Target, urease subunit gamma from Pseudomonadota: MQLTPREFDKLLVYAMADVALKRKAKGLKLNYPEAVAVISAVALDGARAGKTIEEVTQDASAALTKADVMEGVADLIPMVQIEAVFTDGSRLVTVHTPIQ

Starting antibody Fv: VH: QITLKESGPTLVKPTQTLTLTCTVSGFSISGVTLHWIRQPPGKALEWLGVIVGGIIFLYNAAFMSRLTITKDNSKNQVVLTMNNMDPVDTATYYCARESPYHGGIDYWGQGTLVTVSS VL: DIQMTQSPSSLSASVGDRVTITCKASQDIDDYLAWYQQKPGKAPKLLIYDADSLETGVPDRFSGSGYGTDFTFTISSLQPEDIATYFCQQYINYHRTFGQGTKLEIK

Co-folded model of the target and the binder:
């Protein structure tokens, strides 16, 4: 199967987020890339589902708490910005302090 | 042949905004992970931020209040904008491509020295 | 941030010598470590990735080893063209951090 780089990167984000959520469901703490993947996948999926940028930003901000991640990970992610495709075009979702 | 080239002013006054453009050839910036990294004279390299897979933007917390990374896919360019420059920001600025295969940085731009002084 | 500490900061050696540089991480980075060569006025060049894997086109006199927090970079037989600064870099996360560099000179 041959994917474009863009298709490959999105697949990796969704795949990592899926693994991370299974890990979280077992009560295990997420590392830095897992946390970034979950937050990003929530934003990408919400935009694809037709949510507004405001709804998507709120959902991404609520995706993980400090209890869900390894010590120090929250401080490494002061902001995540995701280019997502909404019904009215591509827009940047900015999530400040996404892990509280 | 893969190349990255940083362009922009080499002298900036304190409080001014720096804009650096990374122009790449030999690959598309679409779907690629590109970093901005600087090296103050005589000091270690310092990571500023990254575009991950062309869709996720992440920033060093120390700089995020005055740093913006943008892209222009049609020009194959990534742009660094840093507000409120200070003499401590004097450094050589690099754009750099992360290998899609292992995560190390396989291609660096030549770097551009930006001096911040009155 | 993950601190990367290199040793030594400078080194002087003769052609043909074995040269060893170490890099310590402040926390476990598995094998997500790269080594770079930077000659004066030039862009950095990747030599080693994943702690011990040689990048394409890099001579086999260069090698790396380590896992976790302690890493070693070796030049088995120093050549005149190896005059440069060498630095390590972790990539277990996107916030890359770098060693301060080791300046290598030929006696």
């Amino acid at each position: 199967m041959q994917l474009t780089p863009r298709e490959f990167d999105k697949l990796l984000v969704y795949a990592m987020a899926d693994v991370a959520l299974k890990r979280k469901a077992k009560g295990l703490k997420l590392n830095y890339p897992e946390a970034v993947a979950v937050i990003s996948a929530v934003a990408l999926d919400g935009a694809r589902a037709g949510k507004t940028i405001e709804e998507v930003t709120q959902d991404a901000s609520a995706a993980l708490t400090k209890a869900d991640v390894m010590e120090g990970v929250a401080d490494l992610i002061p902001m995540v910005q995701i280019e997502a495709v909404f019904t009215d075009g591509s827009r940047l979702v900015t999530v400040h302090t996404p892990i509280q | 042949q893969i190349t990255l080239k940083e362009s922009g002013p080499t002298l900036v006054k304190p409080t001014q905004t720096l804009t650096l453009t990374c122009t790449v050839s030999g690959f598309s910036i679409s779907g690629v992970t590109l970093h901005w990294i600087r090296q103050p004279p005589g000091k270690a390299l310092e990571w500023l931020g990254v575009i991950v897979g062309g869709i996720i933007f992440l920033y060093n917390a120390a700089f995020m209040s005055r740093l913006t990374i943008t892209k222009d896919n049609s020009k194959n360019q990534v742009v660094l904008t840093m507000n409120n420059m200070d003499p401590v920001d004097t450094a050589t600025y690099y754009c750099a491509r992360e290998s899609p295969y292992h995560g190390g940085i396989d291609y660096w731009g030549q770097g551009t020295l930006v001096t911040v002084s009155s | 941030d993950i601190q990367m500490t290199q040793s030594p900061s400078s080194l002087s050696a003769s052609v043909g010598d074995r040269v060893t540089i170490t890099c310590k991480a402040s926390q476990d980075i598995d094998d997500y470590l790269a080594w770079y060569q930077q000659k004066p006025g030039k862009a950095p060049k990747l030599l080693i990735y994943d702690a011990d894997s040689l990048e394409t086109g890099v001579p086999d006199r260069f090698s790396g080893s380590g896992y976790g927090t302690d890493f070693t970079f070796t030049i088995s037989s120093l050549q005149p063209e190896d005059i440069a600064t060498y630095f390590c870099q972790q990539y277990i996360n996107y916030h890359r951090t770098f060693g301060q560099g080791t300046k290598l000179e030929i006696k």

All structures and binding effects here were computed, not measured. Numbering is sequential along each chain; binder residues are marked VH or VL, and unmarked residues belong to the target.

The site spanned helices and strands. In CDR-H2, VH Ile55 and VH Phe57 made backbone-to-backbone hydrogen bonds with strand residues Glu83 and Gln81, respectively, while VH Ile56 lay against helical Val13, Val36 and Ser40. VH Lys71 formed a salt bridge with Glu83, and CDR-L3 met Tyr32. Each trial modified the template, meaning the best design so far.

## Trial 1

VH Phe57His was paired with VL Tyr94Phe. The original phenylalanine had rested on Gln81 and Leu92, and the tyrosine on Tyr32. The mutant's predicted target binding was diminished. No reliable pose emerged, so a cost from the smaller, more polar histidine could not be separated from a cost of losing the hydroxyl.

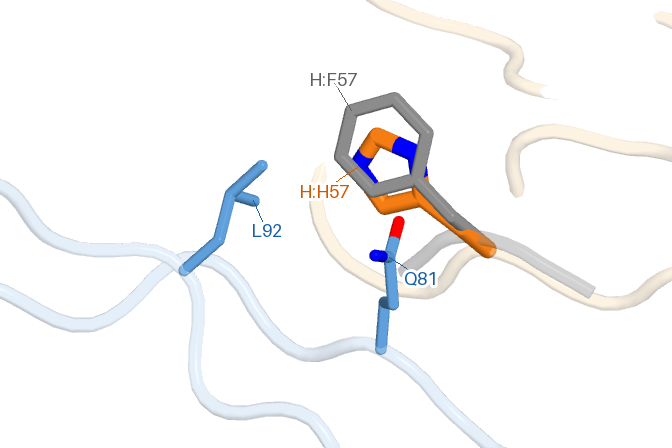
VH Phe57His near Gln81 and Leu92, with the old side chain gray, the new one orange and target residues blue. Throughout, dashed lines are the polar contacts of just the one model drawn; the discussion ignores those that don't recur across predictions.

## Trial 2

VH Tyr59Phe changed a ring lying against Met79, and VL His95Met replaced a residue that grazed Tyr32. For this variant, the modelled interface bound about as well, and the template was kept. VH Phe59 touched Met79 and Gln81, while VL Met95 found no lasting contact. Both the hydroxyl and the imidazole appeared dispensable.

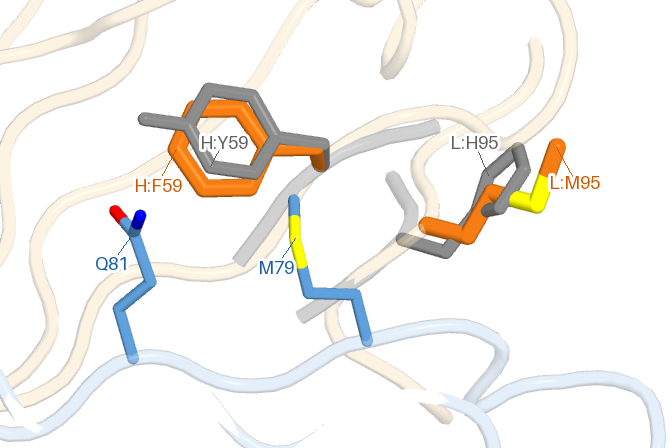
VH Tyr59Phe and VL His95Met, with target Met79 and Gln81.

## Trial 3

VH Phe57Ile and VH Leu58Ile altered neighbours, the first in contact with Gln81 and Leu92, the second with Val36 and Val80. Under these substitutions, predicted affinity went down sharply. The complex could not be placed with confidence. Losing the ring or adding branches near the backbone may have disturbed the pairing with the target strand.

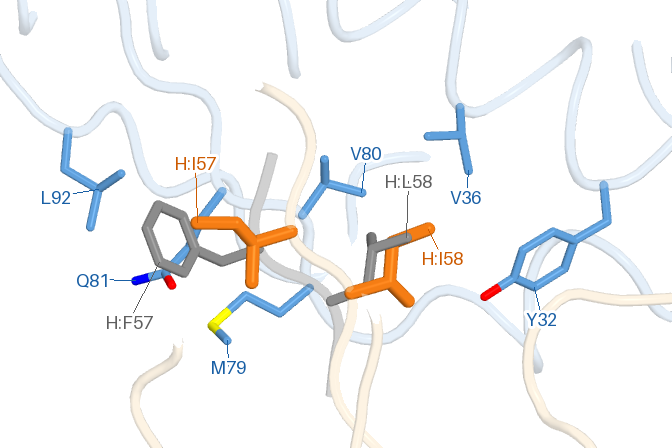
VH Phe57Ile and VH Leu58Ile among target Val36, Val80, Gln81 and Leu92.

## Trial 4

VH Gly104Ala added a methyl group at a CDR-H3 position with no persistent target contact. All told, the variant was predicted to bind much as before, and it was not adopted. The alanine also stayed clear of the target, which probably explained the indifference.

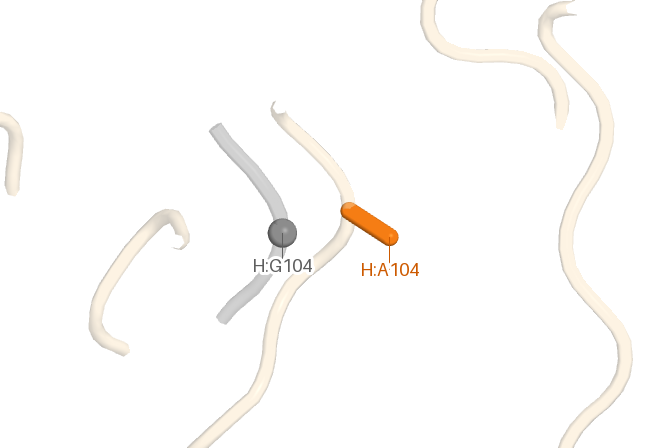
VH Gly104Ala, with no target residue near enough to draw.

## Trial 5

VH Leu58His came with VL Ile92Leu. The old leucine had met Val36 and Val80, while the isoleucine only brushed Pro33. This mutant's computed binding was greatly diminished, and no dependable pose remained. A polar ring may have suited the two valines poorly, though the VL substitution could have contributed.

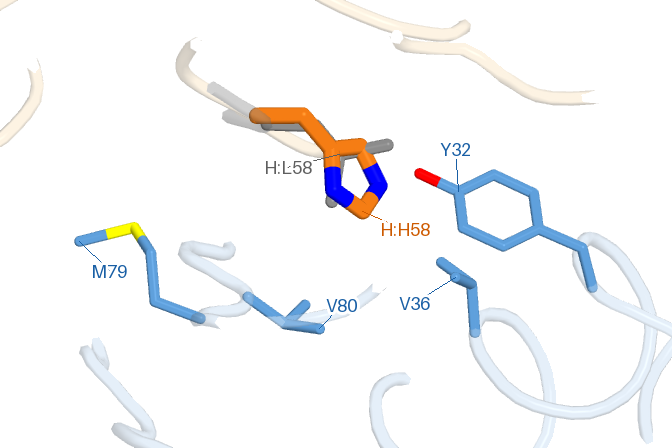
VH Leu58His beside target Tyr32, Val36, Met79 and Val80.

## Trial 6

VH Gly53Phe replaced a glycine in faint contact with Asp9, and VL Tyr91His changed a residue without a stable target partner. For this variant, the interface was predicted to bind better, and both substitutions entered the template. VH Phe53 reached Leu12, Val13 and Met16, while VL His91 remained unengaged. Covering that hydrophobic helical patch was a plausible reason, although neither substitution was tested alone.

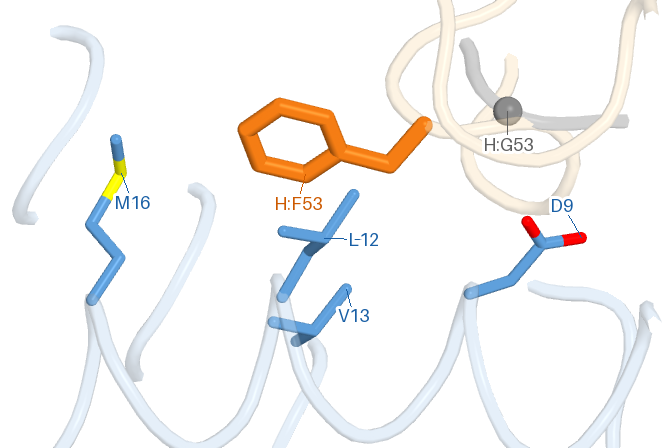
VH Gly53Phe with target Asp9, Leu12, Val13 and Met16.

## Trial 7

VH Glu98Gln was combined with VL Asn93Val. The glutamate had no regular target contact, and the asparagine lay on Tyr32. Under the pair, computed affinity went up, and both were carried forward.

VL Val93 touched Tyr32 and Leu76, while VH Gln98 gained no partner. VL Tyr94 added a backbone hydrogen bond to Tyr32, and VH Lys71 a salt bridge to Asp9. Meanwhile VH Leu58 left Tyr32 and Val36, and VH Met64 left Pro78. Either the valine's nonpolar fit or the removal of a charge could have helped.

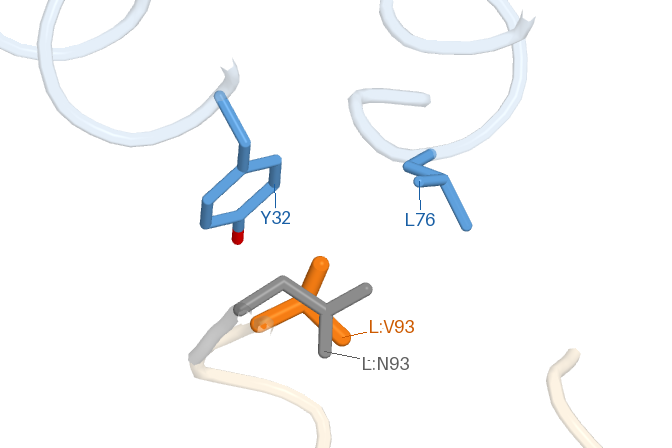
VL Asn93Val beside target Tyr32 and Leu76.

## Trial 8

VH Ser30Arg accompanied VH Phe57Asp. The serine had hydrogen-bonded to Asp9 and the Pro5 backbone, and the phenylalanine had covered Gln81 and Leu92. All told, the variant was expected to bind far more weakly. It gave no trustworthy pose. Arginine may have crowded the serine's niche, and aspartate was probably a poor partner for Leu92.

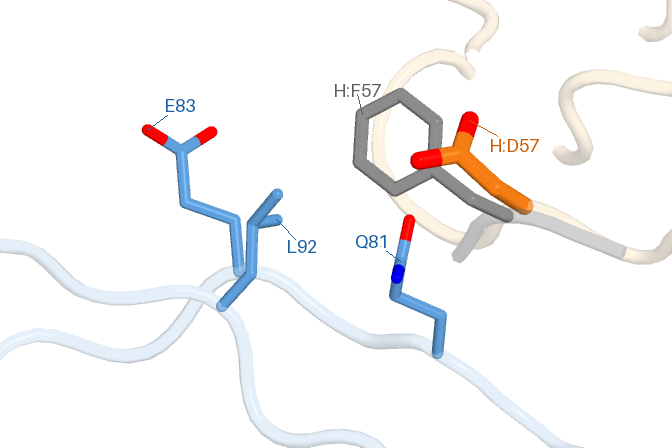
VH Phe57Asp near target Gln81, Glu83 and Leu92.

## Trial 9

VH Phe53Met and VH Phe57Gly replaced two rings, the first on Leu12, Val13 and Met16, the second on Gln81 and Leu92. The mutant's modelled binding was severely diminished, and its placement was uncertain. Glycine may have removed packing and loosened the paired backbone; the methionine's share was unknown.

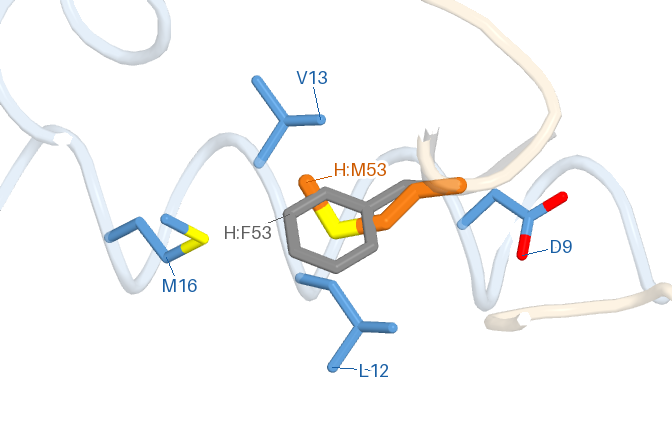
VH Phe53Met with target Asp9, Leu12, Val13 and Met16.

## Trial 10

VH Gly54Glu added a side chain where glycine had skimmed Asp9 and Glu83. For this variant, the computed interface bound far better, and it became the template.

VH Glu54 settled against Asp9. VH Phe53 gained Asp9 and lost Val13, VH Leu58 left Val80, and VH Lys71 lost its bridge to Asp9. Added packing may have helped, but neighbouring carboxylates normally repel, and the contacts did not explain so large a gain.

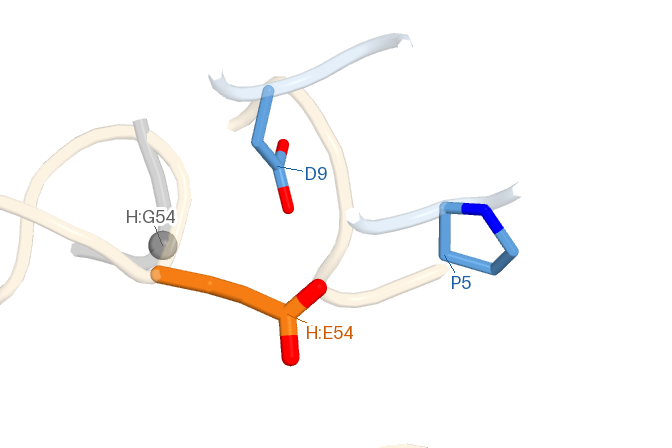
VH Gly54Glu beside target Pro5 and Asp9.

## Trial 11

VH Tyr59Arg exchanged the ring on Met79 for a flexible, charged side chain. Under this substitution, predicted affinity went down steeply. The arginine still touched Met79, though VH Asn73 lost Pro5. Since phenylalanine had been tolerated here, Met79 seemed to prefer an aromatic face, a common partner for methionine.

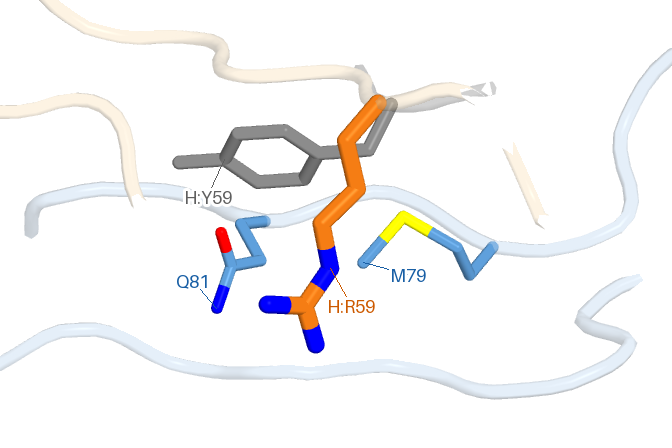
VH Tyr59Arg near target Met79 and Gln81.

## Trial 12

VH Ser30Thr was joined by VH Ile55Phe. The serine had bonded to Pro5 and Asp9, and the isoleucine had nestled among Arg6, Asp9, Lys10, Val13 and Leu44. All told, the variant bound much more weakly in the prediction.

VH Thr30 lacked both hydrogen bonds, and VH Phe55 kept its backbone bond to Glu83 but lost Arg6. Neighbouring CDR-H2 contacts with Asp9, Leu12 and Val36 vanished, although VH Glu54 gained a salt bridge to Arg6. Extra bulk at either position may have displaced the loops.

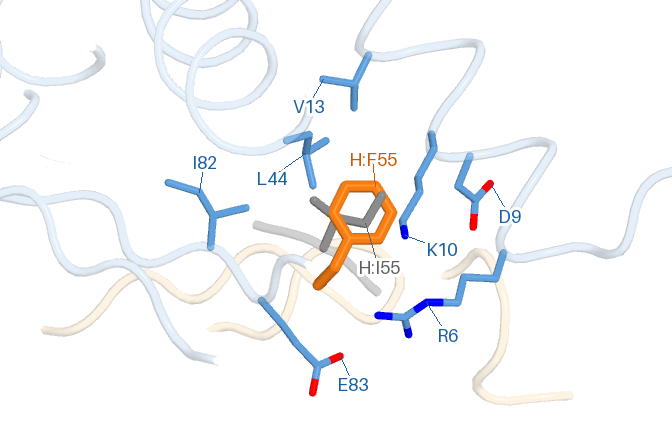
VH Ile55Phe among target Arg6, Asp9, Lys10, Val13, Leu44 and Glu83.

## Trial 13

VH Gly31Arg and VL Tyr94Leu changed residues that made backbone hydrogen bonds to Asp9 and Tyr32, respectively; the tyrosine also leaned on Tyr32. The mutant's expected binding was greatly diminished. No convincing pose was found. Arginine may have lacked room beside the helix, or leucine may have been a poor replacement for the ring.

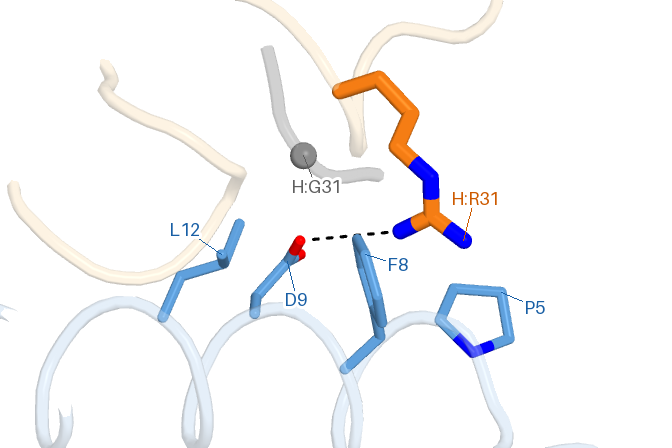
VH Gly31Arg with target Pro5, Phe8, Asp9 and Leu12.

## Trial 14

VH Phe53Val shortened a side chain on Asp9 and Leu12, while VL Tyr94Phe removed the hydroxyl from a partner of Tyr32. For this variant, the modelled interface bound far worse. VH Val53 kept both partners, but VL Phe94 touched Tyr32 without the backbone hydrogen bond, and VH Asn73 left Pro5. Reduced coverage of the helix or a shift in CDR-L3 could have been responsible.

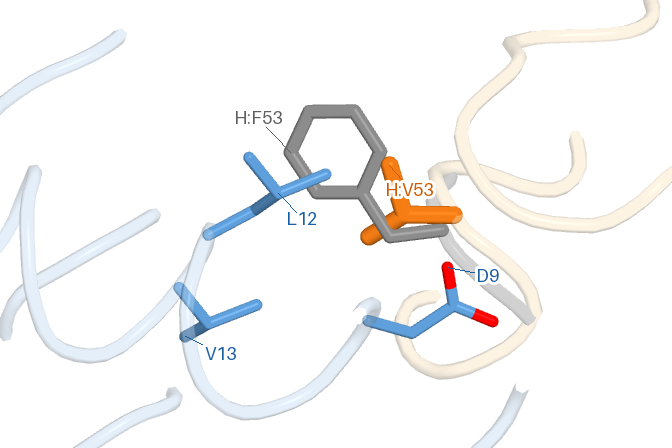
VH Phe53Val beside target Asp9, Leu12 and Val13.

## Trial 15

VH Ser30Asp replaced the serine bonded to Pro5 and Asp9, and VH Phe57Trp enlarged the ring on Gln81 and Leu92. Under these substitutions, computed affinity went down markedly.

VH Trp57 retained the old contacts and added Glu83. VH Asp30 lost both hydrogen bonds, and VH Gly31, VH Glu54 and VH Ile55 each lost an interaction with Asp9. This suggested repulsion between the aspartates, without excluding a cost from tryptophan.

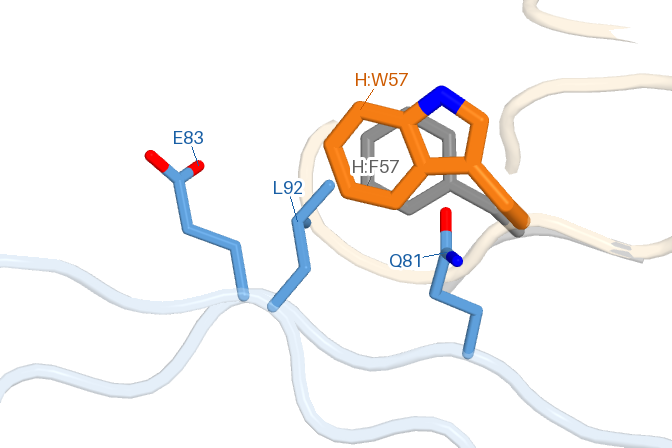
VH Phe57Trp near target Gln81, Glu83 and Leu92.

## Trial 16

VH Ser30Asp was paired with VH Glu54Gly. Both old residues had engaged Asp9, and the serine also held Pro5. All told, the variant was predicted to bind far more weakly.

VH Asp30 only grazed Arg6 and Asp9, VH Gly54 merely brushed Glu83, and VH Ile55 lost Asp9 and Val13. Undoing trial 10 probably accounted for some of the decline, and the missing serine bonds may have added to it.

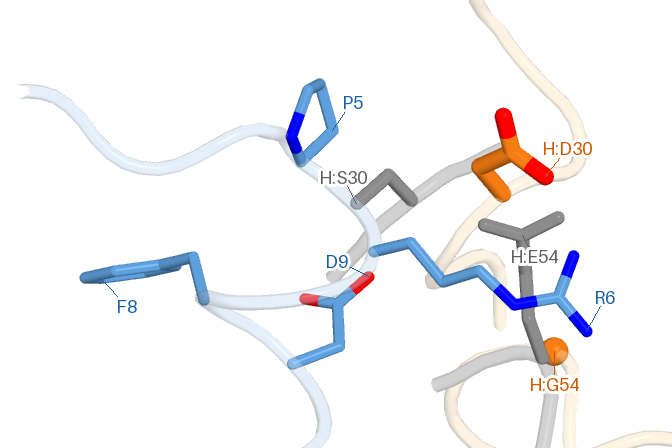
VH Ser30Asp and VH Glu54Gly with target Pro5, Arg6, Phe8 and Asp9.

## The final design and what the predictions favored

The best design came from trial 10 and was predicted to bind far better than the start, with a confidently modelled interface. It carried VH Gly53Phe, VH Gly54Glu, VH Glu98Gln, VL Tyr91His and VL Asn93Val.

Final Fv: VH: QITLKESGPTLVKPTQTLTLTCTVSGFSISGVTLHWIRQPPGKALEWLGVIVFEIIFLYNAAFMSRLTITKDNSKNQVVLTMNNMDPVDTATYYCARQSPYHGGIDYWGQGTLVTVSS VL: DIQMTQSPSSLSASVGDRVTITCKASQDIDDYLAWYQQKPGKAPKLLIYDADSLETGVPDRFSGSGYGTDFTFTISSLQPEDIATYFCQQHIVYHRTFGQGTKLEIK

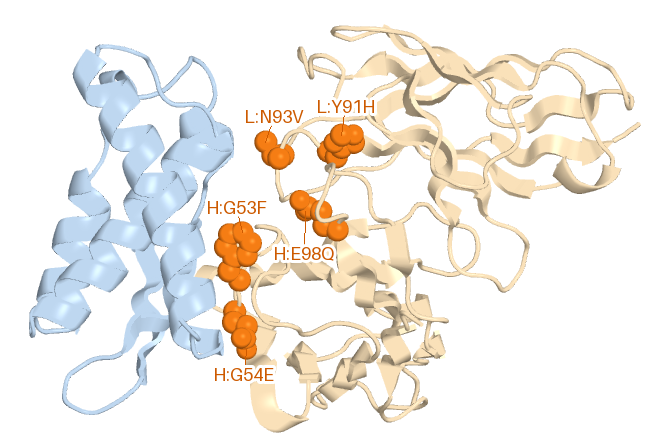
The whole final complex, with the target pale blue, the binder pale orange and side chains that differ from the start as orange spheres.

The predictions favored a CDR-H2 that paired with the target strand through VH Ile55 and VH Phe57, supported by hydrophobic VH Ile56 and an aromatic residue at VH position 59 against Met79. Along the helix around Asp9, they favored small, hydrogen-bonding VH Ser30 and VH Gly31, a large hydrophobic ring at VH position 53, and glutamate at VH position 54, the only gain traced to a single substitution. Nonpolar VL Val93 suited Tyr32 and Leu76, with VL Tyr94 also holding Tyr32.

The predictions disfavored arginine at VH position 59. They also disfavored every variant that replaced VH Ser30, VH Gly31, VH Phe53, VH Ile55, VH Phe57, VH Leu58 or VL Tyr94, even conservatively, although those substitutions came in pairs and their individual costs remained uncertain.